Side chain by side chain: a minibinder for a DUF5069 protein

The target is a bacterial DUF5069 domain-containing protein, and the sequence used here may cover just one domain of it. Its binding site is a patch of helices and loops, rich in aspartate and arginine.

Target sequence: MVDITALGEWATTFQQVYDRTVIRYRSGARDPATSFPEEDAKFLASIGCSPRELHDFVEDWCDDKVPTFETVLRITAIQRDYFLNELKGQPASTKSDSSSFPERDAELGGHRWLPRIIAKARAKLRGELPQDLMYSCGADRQFLKTTGLKAPEFLEVVRHAGNDDQKILAYVQEEGA

The binder has 63 residues and meets this site mainly through its first helix, with further contacts from its second helix and N-terminal loop.

Starting binder: QPPSTDWDYRQYKLRRRLKFLAEYEVMLKRELAEAEGDSKRREELLAKIASAQKQRVSIRAQQ

The two are predicted to dock like this:
Amino acid sequence: MVDITALGEWATTFQQVYDRTVIRYRSGARDPATSFPEEDAKFLASIGCSPRELHDFVEDWCDDKVPTFETVLRITAIQRDYFLNELKGQPASTKSDSSSFPERDAELGGHRWLPRIIAKARAKLRGELPQDLMYSCGADRQFLKTTGLKAPEFLEVVRHAGNDDQKILAYVQEEGA
Amino acid sequence: QPPSTDWDYRQYKLRRRLKFLAEYEVMLKRELAEAEGDSKRREELLAKIASAQKQRVSIRAQQ
């Protein structure tokens, strides 16, 4: 269990926003583009997140019971830290083109999907993930099960590796061994 | 059913959202018909119906 108070006041606020989003989802809200509270959207932007990203996680939790809030919080903490410290609080001006991402059958070191999830993780960190892609989607979660890495751990591995795909591959091979 | 690709996953989510909203709107209209004489509940139901309709239009545009 993650200690929310140890992460800072932003994490308490994030939990409140997440819980409100669950309530709205259960009450019939399905489109964050038209029905997301402005104050909550402003908070998410301040930590490098968006209503769409949060709604996707809440939707998967409400419908499929994964990922848990704890997992979402850990992903968000990594994204926030990158946003504030690497991007200096400057939001992305453009999104990546979803057609530029590796195909589902692309391989790195014999691991199908790995090039695609690396590209998605990098775009997630930069706030450049296209609206039709989701980090930790169903296929990402299935792939990560085969590696023994969880979505937050993988995001941190990608962040640490910078542009070095072989460094990421080494982590994947070590955990899978 | 979980899709096999990110594009399929996004469209899968959009289709599920539209299906829910369509069914929800039908339910709300039935409740509205049953709420005769309760002006506060009728107003609440009408607002929910309008919200569902606006969401459906927005989601179709994202497809």

All structures and effects described here are a model's predictions, untested by experiment. Each design is made from and compared with the best so far, called the parent. Edits are always in the binder.

The first edit is Q55E, in the second helix. Q55 rests against target D31 and hydrogen bonds to the backbone of target R30 and D31. The change is predicted to be very harmful, and the model cannot place the binder reliably. Glutamate has nearly the shape of glutamine, but it lacks the amide's hydrogen bond donor, and its charge probably repels D31.

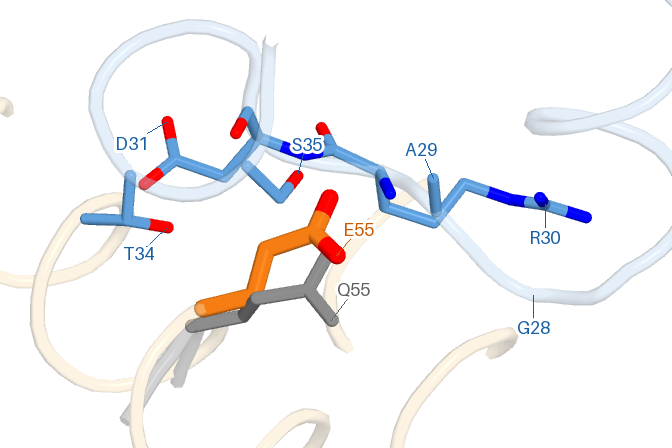
Q55E laid onto the parent's pose near target R30 and D31, with the old side chain gray, the new one orange and target residues blue. In every panel, a dashed line is a polar contact in that particular model; the text follows the consensus of the predictions, so the two can differ.

R16K alters a first-helix arginine that lies against target D63 and forms a salt bridge with it. The modelled interface improves, and this design becomes the parent. Lysine keeps the salt bridge without the packing, which suggests that the charge matters more than the bulk. The contacts do not show why lysine is preferred.

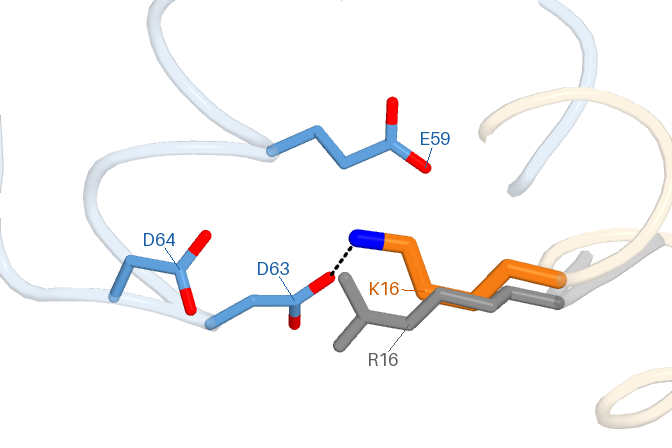
R16K beside target E59, D63 and D64.

At the same position, K16E replaces the lysine now paired with target D63. By the model, this design is far less likely to bind. No dependable bound arrangement emerges, most likely because an attraction between opposite charges has become a repulsion between carboxylates.

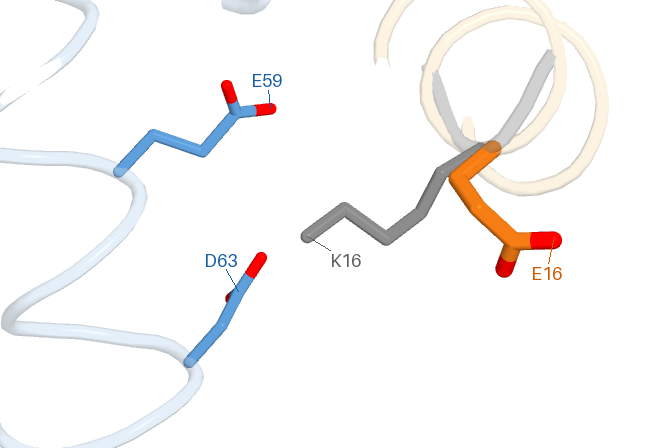
K16E laid onto the parent's pose, with target E59 and D63.

Y9V/F20G edits two aromatic residues of the first helix. Binder Y9 sits against target C137 and G138, while binder F20 covers target G28 and R30. The modelled interface deteriorates sharply. V9 only grazes target D132, G20 has no lasting contact, and binder K54 comes away from target T34. Both replacements seem too small to cover the same surface, and glycine may also loosen the helix, though the cost cannot be divided between the edits.

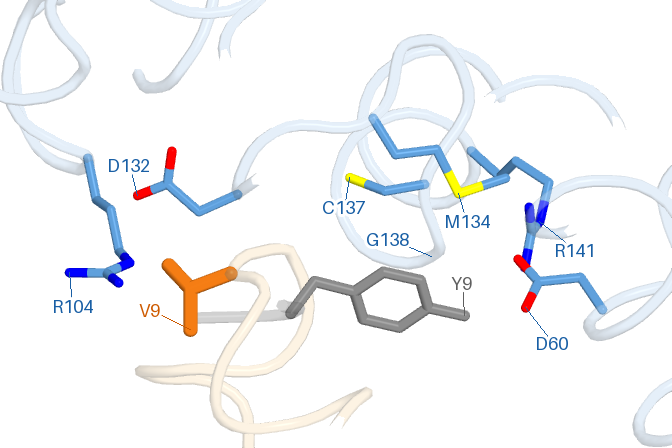
Y9V among target residues including D132, C137, G138 and R141.

Next is R17P, in the middle of the first helix. R17 leans on target R30 and E59 and forms salt bridges with target D56 and E59. The edit is predicted to destabilize the complex greatly, leaving the binder's position uncertain. Proline cannot pair with those acids, and its missing backbone NH probably disrupts the helix too.

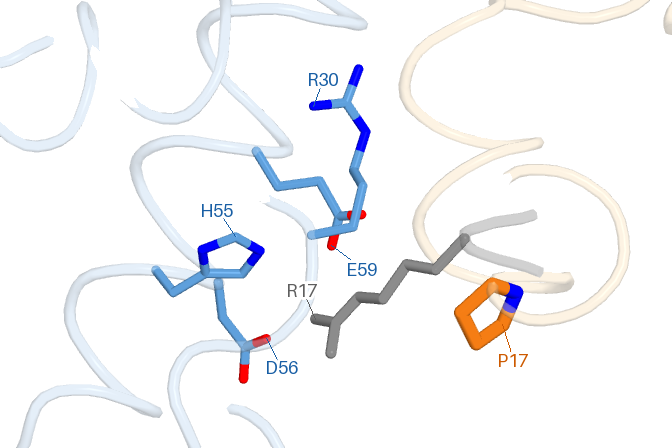
R17P laid onto the parent's pose, with target R30, H55, D56 and E59.

K13H/K16M changes two lysines about a turn apart. Binder K13 touches target D56 and pairs with target E59 and D60, while binder K16 pairs with target D63. Together the edits are predicted to be very harmful, and no convincing complex results. Methionine is neutral and histidine mostly so, which likely leaves this acidic stretch short of positive partners.

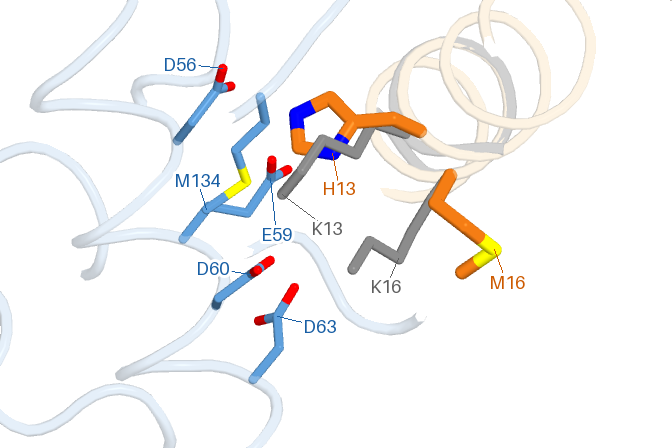
K13H/K16M laid onto the parent's pose, near target D56, E59, D60 and D63.

R10L/F20A replaces a first-helix arginine that touches and forms a salt bridge with target D132, along with the ring over target G28 and R30. The model finds this design less likely to bind. L10 still rests on D132, without the charge pairing, and A20 hardly reaches R30. Binder Y9, K13 and K54 also lose their contacts with target G138, D56 and T34, respectively. Reduced packing is a plausible cause, but neither edit is tested alone.

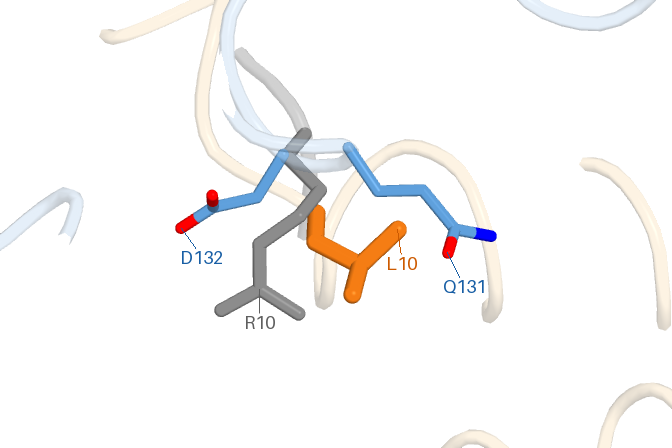
R10L beside target Q131 and D132.

E36G falls in the loop between the binder's helices, where the glutamate has no regular contact with the target. It is predicted to be helpful, so the parent now carries R16K/E36G. Glycine does not engage the target either, and contacts cannot explain the gain. Its backbone freedom may simply suit the turn.

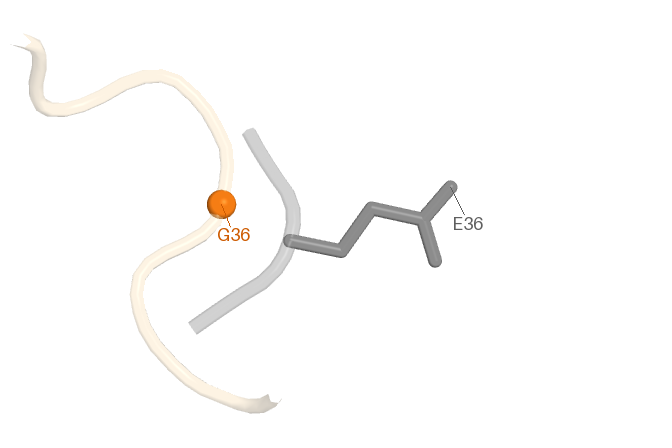
E36G in the binder's loop, with no target residue close enough to draw.

M27K changes a methionine late in the first helix that has no steady partner on the target. The edit is predicted to be harmless but brings no gain, and the parent stays. K27 also stays clear of the target, which probably explains the tolerance. Elsewhere, binder R10 picks up a hydrogen bond to the backbone of target Q131, with no evident benefit.

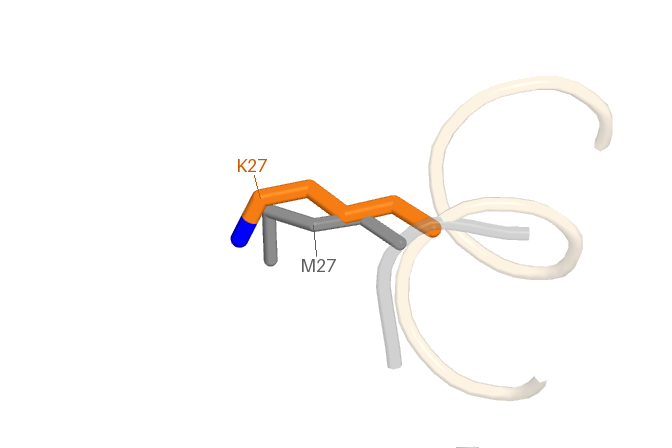
M27K in the first helix, with no target residue close enough to draw.

Near the start of that helix, D8V replaces an aspartate that forms a salt bridge with target R104 in the current parent. The modelled interface deteriorates. Valine makes no persistent contact in return, so the lost charge pair is the likely cause. This basic part of the site appears to welcome an acid from the binder.

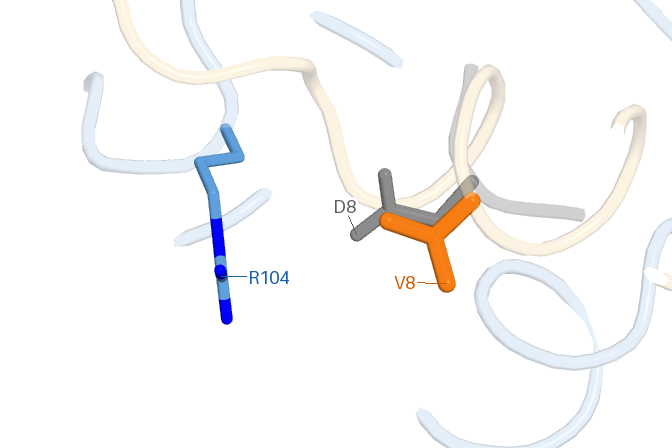
D8V beside target R104.

R17Y returns to the arginine that lies on target R30 and pairs with target D56 and E59. Binding becomes far less likely by the model, which settles on no clear placement. Tyrosine fits a helix much better than proline, yet both fare badly, pointing to the loss of arginine's salt bridges as a shared cause.

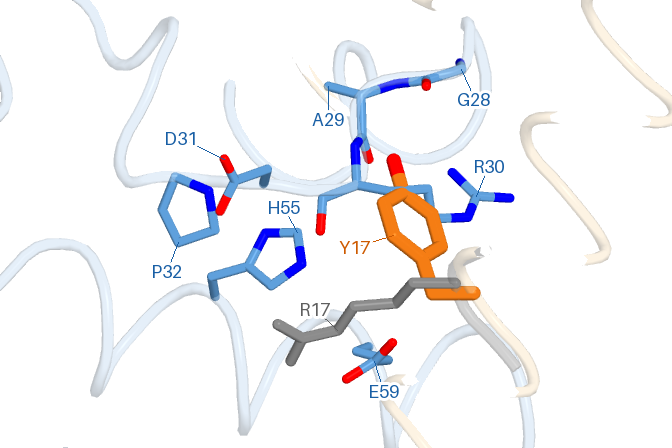
R17Y laid onto the parent's pose, near target R30, H55 and E59.

In R10F, the outgoing arginine rests against target D132, with no salt bridge in this parent. The modelled interface is about as good as before, and the edit is not kept. F10 lies across target Q131 and D132, and hydrogen bonds appear from binder Y9 to target R141, binder K13 to the backbone of target D56, and binder Q62 to target Q131. Position 10 apparently does not need a positive charge if a ring supplies the packing.

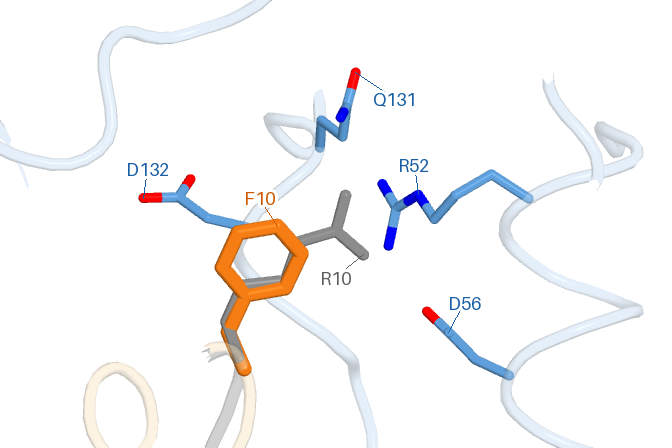
R10F with target R52, D56, Q131 and D132.

F20Y/Q62I involves both helices. Binder F20 covers target G28 and R30, and binder Q62 hydrogen bonds to target D31. The pair is predicted to destabilize the complex. Y20 keeps the old ring's contacts, but I62 finds no stable partner, and binder Y24 loses both its contact with target G28 and its hydrogen bond to the backbone of target S27. The missing amide at 62 may be responsible, or the added hydroxyl at 20 may disturb nearby Y24.

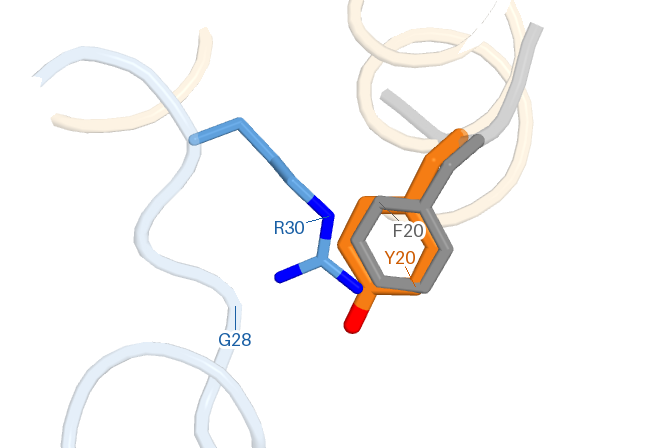
F20Y with target G28 and R30.

Y9F removes just the hydroxyl from a tyrosine that sits against target C137. This is predicted to be harmful. F9 leaves C137 and only brushes target R104. In several other designs Y9 hydrogen bonds to target R141, so the hydroxyl may help seat the ring, although the parent itself does not show that bond.

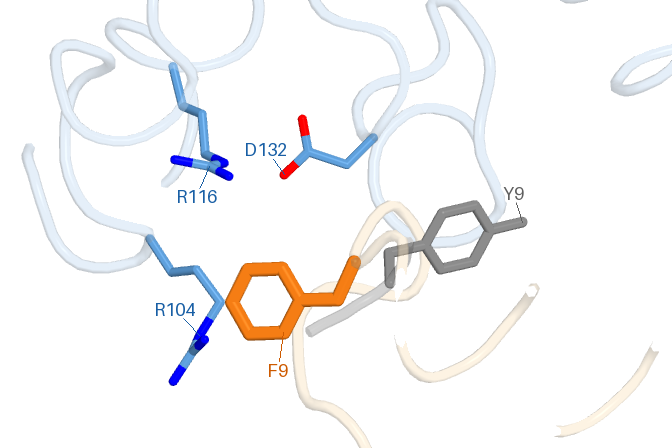
Y9F with the parent binder laid onto the new pose, near target R104, R116 and D132.

In the second helix, S58H replaces a serine that hydrogen bonds to target D31. The resulting design is less likely to bind, by the model. Histidine keeps a hydrogen bond to D31 and adds packing against target D31 and T34, so the contacts do not account for the decline. Perhaps the larger side chain fits awkwardly against this loop.

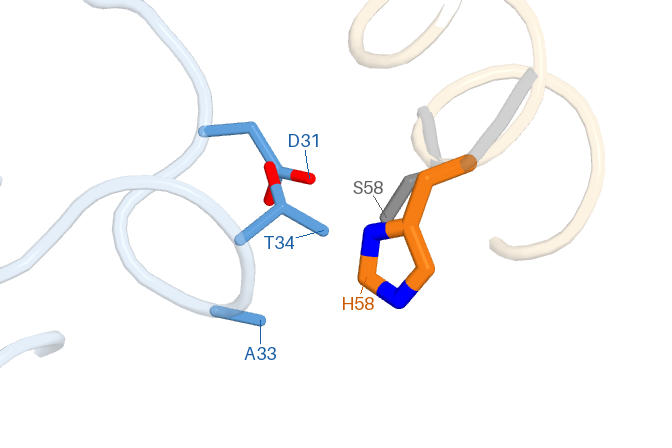
S58H with target D31, A33 and T34.

R10E/F20I changes the arginine resting on target D132 and the phenylalanine over target G28 and R30. The predicted destabilization is large, and the binder has no well-defined position. Glutamate probably repels D132, and branched isoleucine may be a poor substitute for a flat ring. Either or both could be to blame.

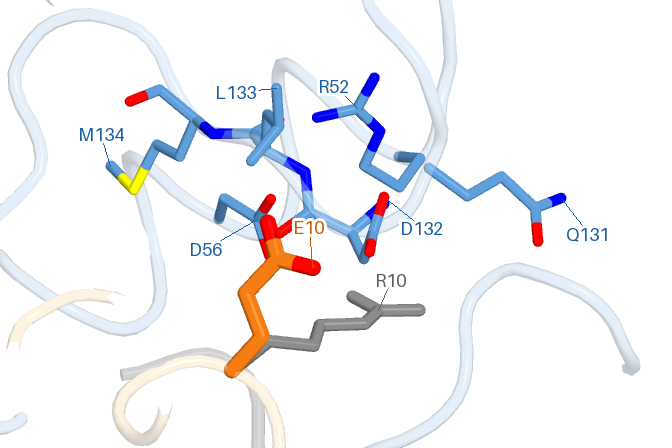
R10E laid onto the parent's pose, near target D56, Q131 and D132.

W7H/R10Y replaces a first-helix tryptophan with no consistent target contact, together with the arginine on target D132. The combination is predicted to be harmless, with no advantage, so the parent is retained. H7 lightly touches D132 and Y10 lies against it, again suggesting that an aromatic ring can stand in for arginine here.

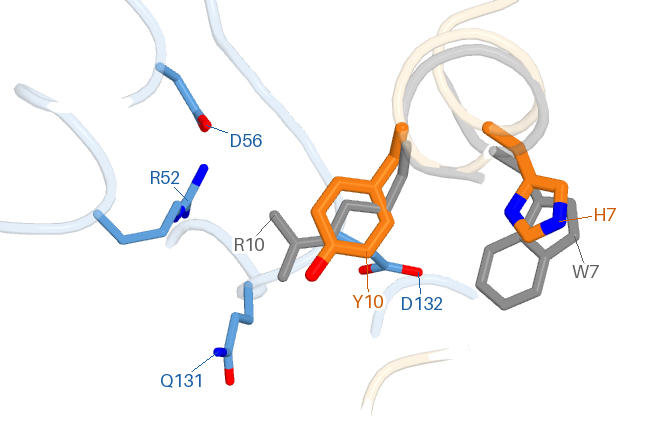
W7H/R10Y with target R52, D56, Q131 and D132.

W7H/R10F edits the same unengaged tryptophan and the same arginine on target D132. The modelled interface improves, and both edits are kept. H7 just reaches D132, F10 spans target Q131 and D132, and binder Y9 gains a hydrogen bond to target R141. Since R10F alone and W7H/R10Y each make little difference, the gain seems to need histidine and phenylalanine together. The contacts leave the reason unclear, as R10F alone gives the same ring packing and the same Y9 bond.

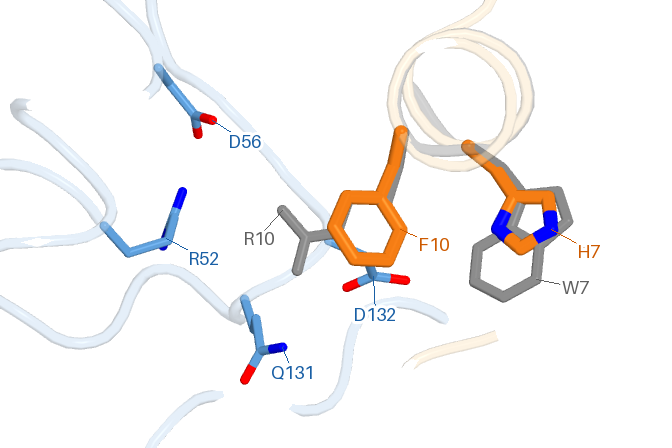
W7H/R10F with target R52, D56, Q131 and D132.

This design is the best overall. It differs from the start by W7H/R10F/R16K/E36G, its interface is predicted with confidence, and by the model it is far more likely to bind than the starting binder.

Final binder: QPPSTDHDYFQYKLRKRLKFLAEYEVMLKRELAEAGGDSKRREELLAKIASAQKQRVSIRAQQ

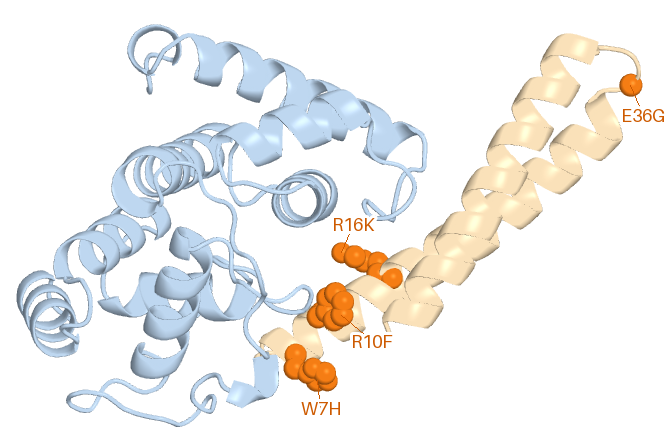
The final complex, with the target pale blue, the binder pale orange and the side chains changed by W7H/R10F/R16K/E36G as orange spheres.

For this target, the predictions favor a helix whose charges complement the site. Binder K13, K16 and R17 meet the target's acidic run of D56, E59, D60 and D63, with lysine preferred over arginine at 16. Nearer the binder's N-terminus, acids suit the target's basic residues: aspartate does better than valine at 8, near target R104, and binder D6, never varied here, pairs with target R116 and K120.

They also favor aromatic residues on either side of the positive cluster. These are tyrosine at binder position 9, which touches target C137 and G138 and hydrogen bonds to D60 and R141; phenylalanine at 10, over target Q131 and D132 and accompanied by histidine at 7; and phenylalanine at 20, over target G28 and R30, though 20 is only ever varied alongside another position. On the second helix, neutral polar Q55, S58 and Q62 supply hydrogen bonds around target D31. The changes to avoid, by the model, are acids facing target D31, D63 and probably D132, loss of charge in the positive cluster, small side chains in place of the rings at 9 and 20, removal of the hydroxyl at 9, and a bulky histidine at 58.